Minibinder substitutions against a diguanylate cyclase

The target was a diguanylate cyclase from Actinomycetota, or possibly one domain of it.

Target sequence: MRVPVSGPTPIRPIRVLRPGVQRGTLATQCAISTPKVGTRIAESEDEAAMSTGGHSQLGAESITDPVSGLPDGRFFELAADRKVALARRTLKPIAVAYFAIDDYSGFAPYLRDHAVRVLSRVLQNTLRDSDTLCLLREGVLAAMLDDTSETGAVWAADRIRRALLETPARDVVTISAGLACYPSHALGPAELLAEAEKALATAIQLGPGRIEIATAEQN

Starting binder sequence: MEERKYTIEELSDNLDIAIDSLALIYHQGKLTPEAREWYERRLKKLNTPELREEFKRRFKEVLEERKKYLSEEELKEIEDMFYELLKESEEKR

Predicted starting complex, target first:
């Protein structure tokens, strides 16, 4: 069975050549130049409740998407608020990754759910239980990665892309991804999500199979 | 000896990927050598008759959940594809 593949479309290379990218293994080069010291009074709430940011079975399940088995985008926005507040205190970065199924509208409507389930399962199998996942909208899943730099975000997205290649759907389901990191690309949670969205839009435009990351100072 | 054997729970964790991929393959593509190898590697782990029968039962349960998305003809075709893969994995033992 070592015959060559009979004709799958290759996954496009990751655009990892950004200013400061090293050849081979990238050490963290993200521009964490300003932990914005605007010490906004840390919210005194229990940031420990952020432990519900994963695939929580608690109140977030009341808004669980039945196809993906994941919470919705409102849950993700609330998680971003809490995790960025914690990251500001601990000085540890957070990454957001949006994964879009390539050519999602080109699937017949009855097949779209199957593609979403494949990607959802791949995310759940590949990422850590502590990472927050959601179905952001039709054909787009999102992950929030704790303690993850720009380099780590790119590696995580590449791991997801490679994990899809290790499924039977490898020639049918491919993804493009948009990545953004706090504090490198955003000063707050809303901006973090917006930068990930902009990166995703670029990835889709250049795709298929593209991973794009936000750029510092390019608001 | 048992430590090398998989539990049915471990083997069932990929049922969604297995079934949803077969649905996609049925409609949009051929079962490629790489995809076939994916099923072979997993189905070889069903190394007792008890595991094989329980896995078939769980496969049918998960496939039945797709009834609201798939016609009975499609469900049957996917099931037939699965049983062919299972048969092939047994011939390679």
């Amino acid at each position: 069975m070592r015959v060559p593949v009979s004709g799958p479309t290759p996954i496009r290379p990751i655009r990892v050549l950004r200013p400061g990218v090293q050849r081979g293994t990238l050490a963290t080069q993200c521009a964490i130049s300003t932990p914005k010291v605007g010490t906004r009074i840390a919210e005194s709430e229990d940031e420990a409740a952020m432990s519900t940011g994963g695939h929580s079975q608690l109140g977030a399940e009341s808004i669980t998407d039945p196809v993906s088995g994941l919470p919705d985008g409102r849950f993700f926005e609330l998680a971003a608020d809490r995790k960025v507040a914690l990251a500001r205190r601990t000085l540890k970065p957070i990454a957001v990754a949006y994964f879009a199924i390539d050519d999602y509208s080109g699937f017949a409507p009855y097949l779209r759910d199957h593609a979403v389930r494949v990607l959802s399962r791949v995310l759940q199998n590949t990422l850590r239980d502590s990472d927050t996942l959601c179905l952001l909208r039709e054909g787009v899943l999102a992950a929030m990665l704790d303690d993850t730099s720009e380099t780590g975000a790119v590696w995580a997205a590449d791991r997801i892309r490679r994990a899809l290649l290790e499924t039977p759907a490898r020639d049918v389901v491919t993804i493009s991804a948009g990545l953004a990191c706090y504090p490198s690309h955003a000063l707050g949670p809303a901006e973090l999500l917006a930068e990930a969205e902009k990166a995703l839009a670029t990835a889709i435009q250049l795709g298929p199979g593209r991973i794009e990351i936000a750029t510092a100072e390019q608001n | 000896m048992e430590e090398r054997k998989y539990t049915i729970e471990e083997l069932s964790d990929n049922l969604d990927i297995a079934i949803d991929s077969l649905a996609l393959i049925y409609h949009q593509g051929k079962l490629t050598p790489e995809a076939r190898e994916w099923y072979e590697r997993r189905l070889k782990k069903l190394n007792t008759p008890e595991l094989r029968e329980e896995f078939k039962r769980r496969f049918k349960e998960v496939l039945e959940e797709r009834k609201k998305y798939l016609s009975e003809e499609e469900l049957k075709e996917i099931e037939d594809m699965f049983y062919e893969l299972l048969k092939e994995s047994e011939e390679k033992r």

All structures and binding effects below came from computation, not from measurement.

The first candidate carried A23I, in the binder's first helix, where alanine lay against target H114. Under A23I, the interface was predicted to become stronger, and this became the working design. Isoleucine kept the H114 contact, and in a shifted pose binder H27 gained a hydrogen bond to target Y110, while binder Y69 and L70 left target R117 and H114, respectively. The larger aliphatic side chain probably covered the histidine ring better.

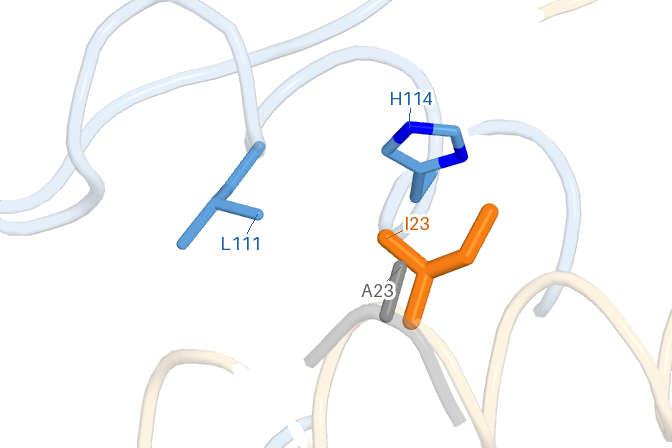
A23I near target L111 and H114, with the old binder overlaid on the new pose (old side chain gray, new orange, target residues blue). Here and below, any dashes link polar atoms that lie close in one sampled model; the text follows the consensus of the predictions, so the two can differ.

Next came I17Y/I23G, both in the first helix. Binder I17 had rested on target R121 and T167, and I23 on H114. Predicted affinity fell far below that of the working design. No reliable pose emerged, leaving no new contacts to examine. Tyrosine may have been too bulky, and glycine may have cost both packing and helix stability.

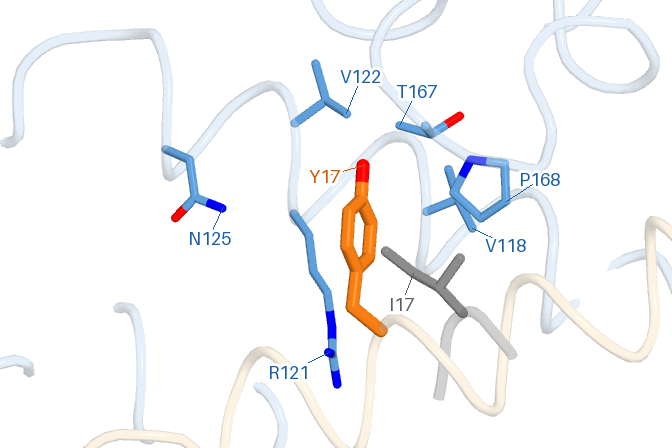
I17Y with target V118, R121, V122, N125, T167 and P168.

L15Y/H27V replaced a leucine with no consistent target contact and a histidine that touched target Y110 and L111, hydrogen bonding to the former. The modelled effect on binding was a large impairment. Binder Y15 found no steady partner, and V27 retained only L111. Losing reach to Y110 was a plausible cause, though neither substitution was tried alone.

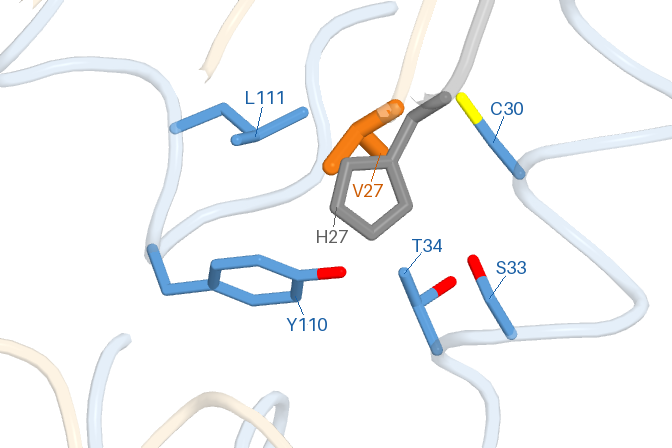
H27V near target Y110 and L111, with the old binder overlaid on the new pose.

D16F/L24M changed an aspartate salt-bridged to target R121 and a leucine seated among target F107, L111, H114 and V172. With this pair, the interface was expected to weaken. Methionine additionally reached target A115 and V173, but phenylalanine made no lasting contact. The pose moved and formed some new contacts, while binder I17 left target T167 and binder D20 lost its hydrogen bond to H114 and its packing on R117. These losses, along with the missing salt bridge, may have outweighed the gains.

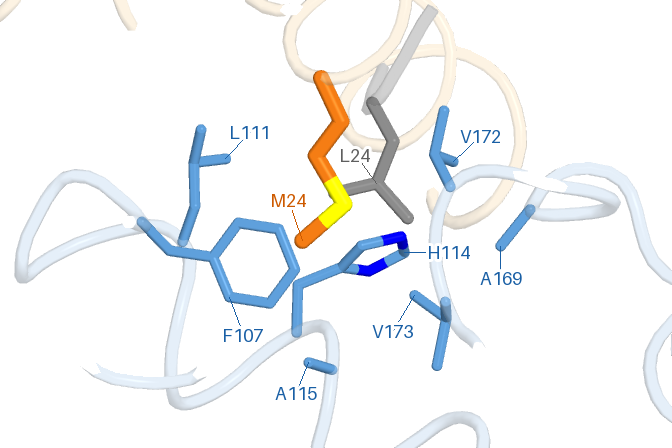
L24M among target F107, L111, H114, A115, V172 and V173.

E34Q altered a glutamate in the binder's second helix that only grazed target R170. Computed affinity stayed about level, and the substitution was not kept. Glutamine settled against R170, while binder H27 lost its hydrogen bond to target Y110. A negative charge seemed unnecessary at this edge.

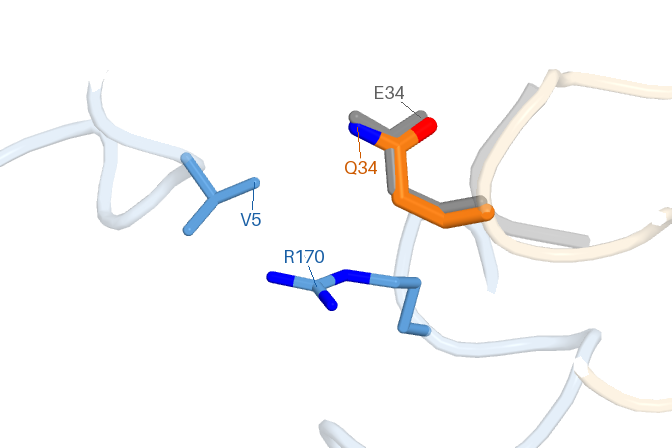
E34Q with target V5 and R170.

D20H replaced a first-helix aspartate that touched target H114 and R117, with a hydrogen bond to the histidine and a salt bridge to the arginine. The prediction was an improvement in binding, and D20H joined A23I in the working design. Histidine kept the hydrogen bond and both packing contacts without the salt bridge. In the new pose, binder R66 no longer sat near the like-charged target R117, although binder L24 left target L111 and binder H27 lost its bond to Y110. Ring packing or reduced repulsion may have paid for these losses.

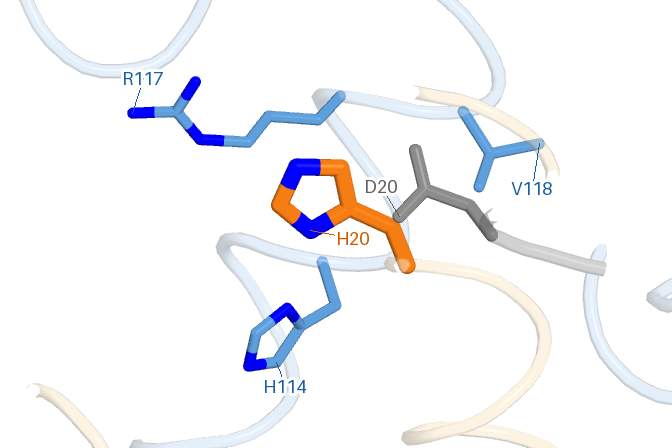
D20H beside target H114, R117 and V118.

Q28K/R66D spanned the binder's first and third helices. Q28 had lain against target F107, L111 and V172, while R66 now touched target H114 and hydrogen bonded to it and to the Y110 backbone. Under these substitutions, the modelled interface became stronger, and both entered the working design. Lysine kept the glutamine's contacts, presumably through its aliphatic stem, and aspartate kept a hydrogen bond to H114. Binder L24 regained target L111, and binder H27 its bond to Y110. An acid may have suited the surroundings of target R117 better, but neither substitution could be credited alone.

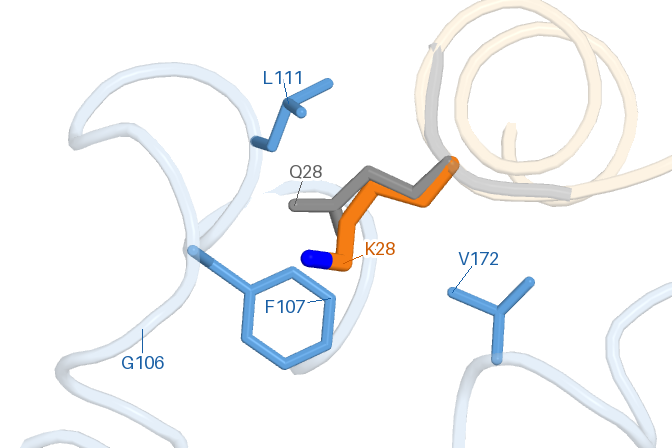
Q28K near target G106, F107, L111 and V172, with the old binder overlaid on the new pose.

Y69F removed the hydroxyl from a third-helix tyrosine that leaned on target Y110. Affinity was predicted to be roughly retained, and the working design stayed as it was. Phenylalanine held the same contact, and binder D66 also came against Y110. The hydroxyl appeared dispensable.

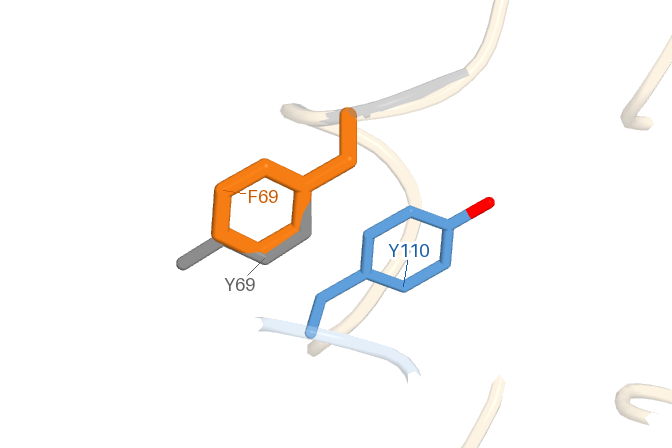
Y69F beside target Y110, with the old binder overlaid on the new pose.

I17W replaced the binder isoleucine lying on target R121 and T167. A severe impairment of binding was predicted. Tryptophan kept both partners and added target V118 and V122 as the pose shifted, so lost contacts did not explain the result. The large ring may have forced a poorer fit, consistent with the earlier candidate containing I17Y.

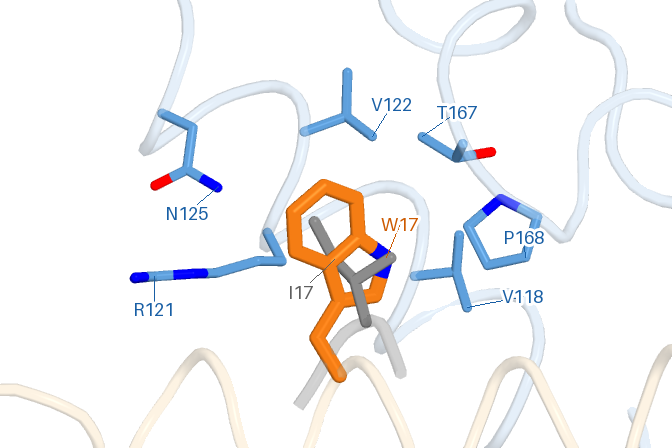
I17W among target V118, R121, V122, N125, T167 and P168.

K28M/A35G changed the lysine on target F107, L111 and V172 and a second-helix alanine on target P168. The computed interface became neither clearly stronger nor weaker, and the pair was set aside. Methionine kept the lysine's partners, whereas glycine scarcely reached P168. Binder E34 and W38 gained packing on target R170 and E166, while binder L24 and I25 lost L111 and P168, respectively. These changes may have cancelled out.

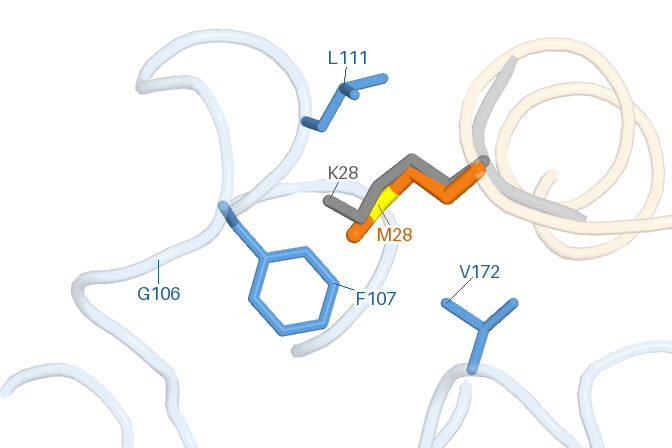
K28M with target G106, F107, L111 and V172.

L24R placed arginine where the binder's leucine met target F107, L111, H114, A115 and V172. Expected affinity dropped sharply relative to the working design. The binder could not be placed with confidence, probably because this largely nonpolar patch could not accommodate a long, charged side chain.

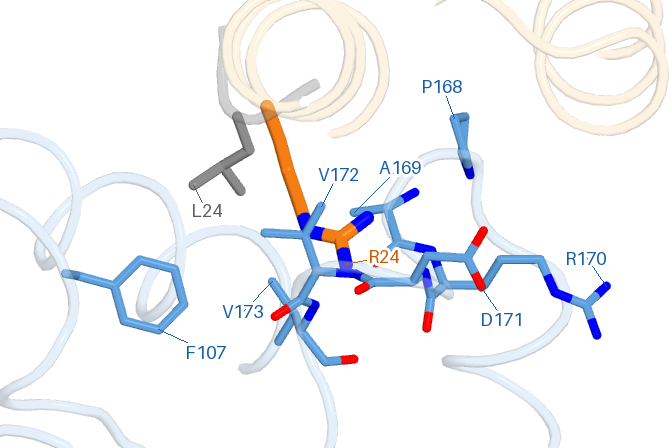
L24R overlaid on the earlier design's pose, near target F107 and the stretch from P168 to V173.

Y69E put an acid in place of the binder tyrosine next to target Y110. In the model, this was a wash, and tyrosine stayed. Glutamate still touched Y110, suggesting that the contact did not require an aromatic ring.

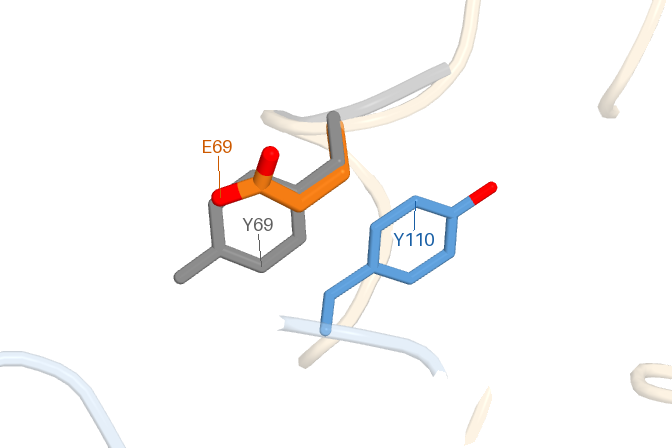
Y69E beside target Y110, with the old binder overlaid on the new pose.

L24Y/G29Q changed the leucine amid target F107, L111, H114, A115 and V172, along with a loop glycine that just brushed V172. Under this pair, the interface was predicted to become much weaker. Tyrosine reached target V173 but lost L111, as did binder K28, and glutamine had no stable contact. The rigid ring may have fitted poorly, although losing the glycine's flexibility could also have mattered.

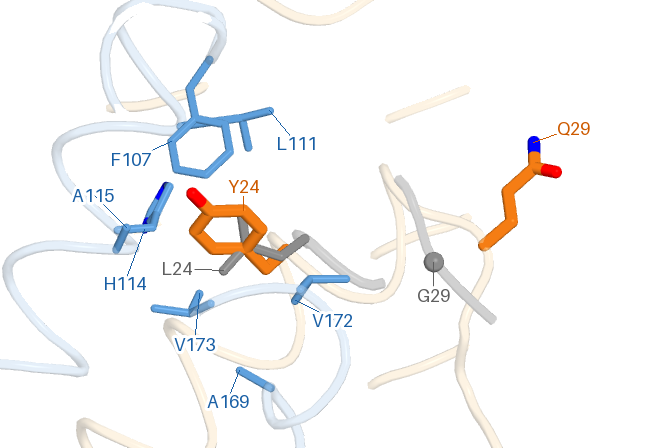
L24Y/G29Q with target F107, L111, H114, A115, V172 and V173.

L24H exchanged the same leucine, with the same target neighbours, for histidine. Modelled affinity was greatly diminished versus the working design. No dependable pose was found. A flat, polar ring was likely a poor substitute for aliphatic packing here.

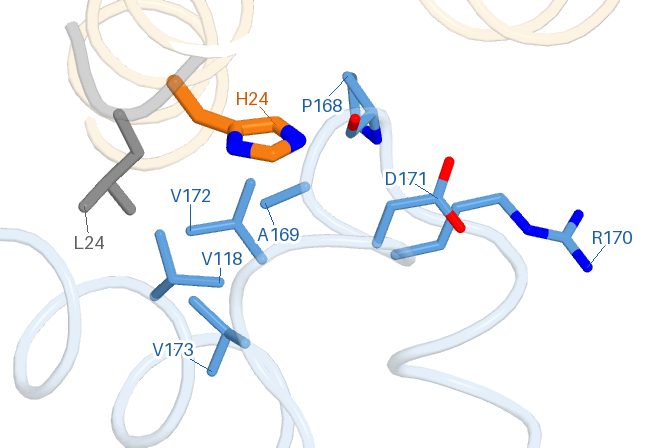
L24H overlaid on the earlier design's pose, near target V118 and the stretch from P168 to V173.

D13E lengthened a first-helix aspartate that touched target R121 and N125 and formed a salt bridge with the arginine. The expected effect on binding was close to none, and aspartate was retained. Glutamate kept both neighbours and added target Q124 but lost the salt bridge, while binder W38 left target T167. The added reach may have offset those losses.

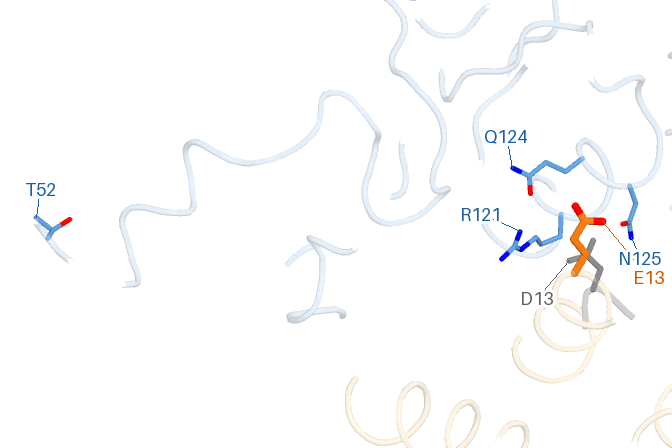
D13E with target T52, R121, Q124 and N125.

S21L/I23L replaced a first-helix serine against target P168 and A169 and the isoleucine on target H114. With these substitutions, the predicted interface became far weaker. Binder L23 still met H114, while L21 touched target V118, T167 and A169 but not P168. Binder I17 lost target T167, L24 lost L111, and W38 lost its hydrogen bond to the E166 backbone. Bulk at position 21 may have pushed the binder out of position, though that substitution was not isolated.

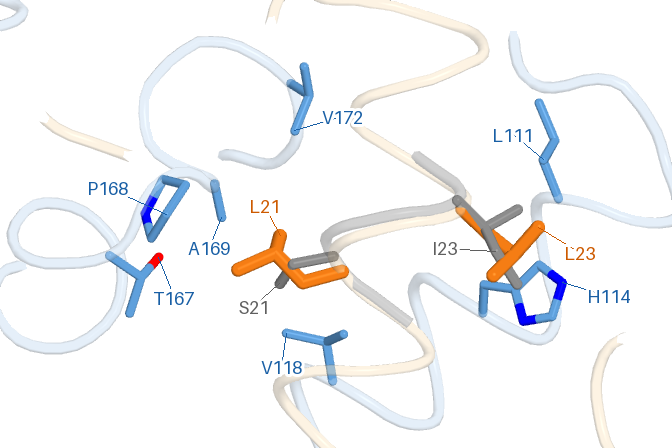
S21L/I23L with target H114, V118, T167, P168 and A169.

The best design overall carried D20H/A23I/Q28K/R66D. It was predicted to bind far better than the start, with a confidently modelled interface.

Final binder sequence: MEERKYTIEELSDNLDIAIHSLILIYHKGKLTPEAREWYERRLKKLNTPELREEFKRRFKEVLEEDKKYLSEEELKEIEDMFYELLKESEEKR

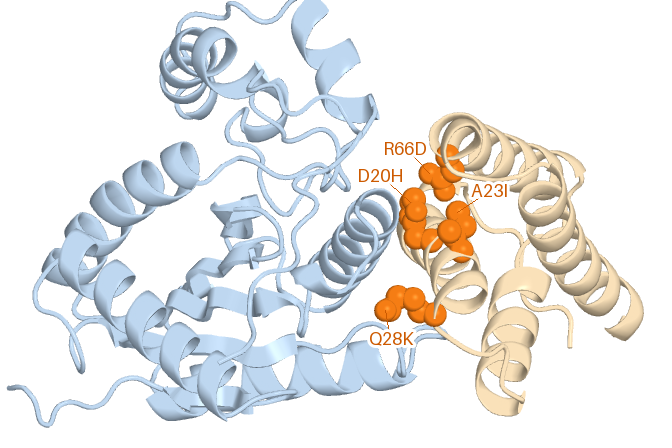
The final complex, with the target pale blue, the binder pale orange and the side chains of D20H/A23I/Q28K/R66D as orange spheres.

The predictions favored a binder whose first helix laid medium-sized aliphatic side chains on the target: I17 on R121 and T167, I23 on H114, and L24 among F107, L111, H114, A115 and V172. They preferred histidine to aspartate at binder position 20, against target H114 and R117, even at the cost of a salt bridge. Binder K28 and D66 were favored as a pair, one laying a long side chain on the nonpolar patch and the other hydrogen bonding to target H114.

Paired substitutions gave weaker support for keeping binder D16 opposite target R121, a small residue at 21 beside P168 and A169, and H27 against Y110. Binder W38, never varied, held the target stretch from E166 to P168, while binder positions 13, 34 and 69 tolerated the changes tried. The predictions disfavored large aromatics at binder position 17 and charged or ring-bearing side chains at 24, and they did not reward extra bulk merely for touching more of the target.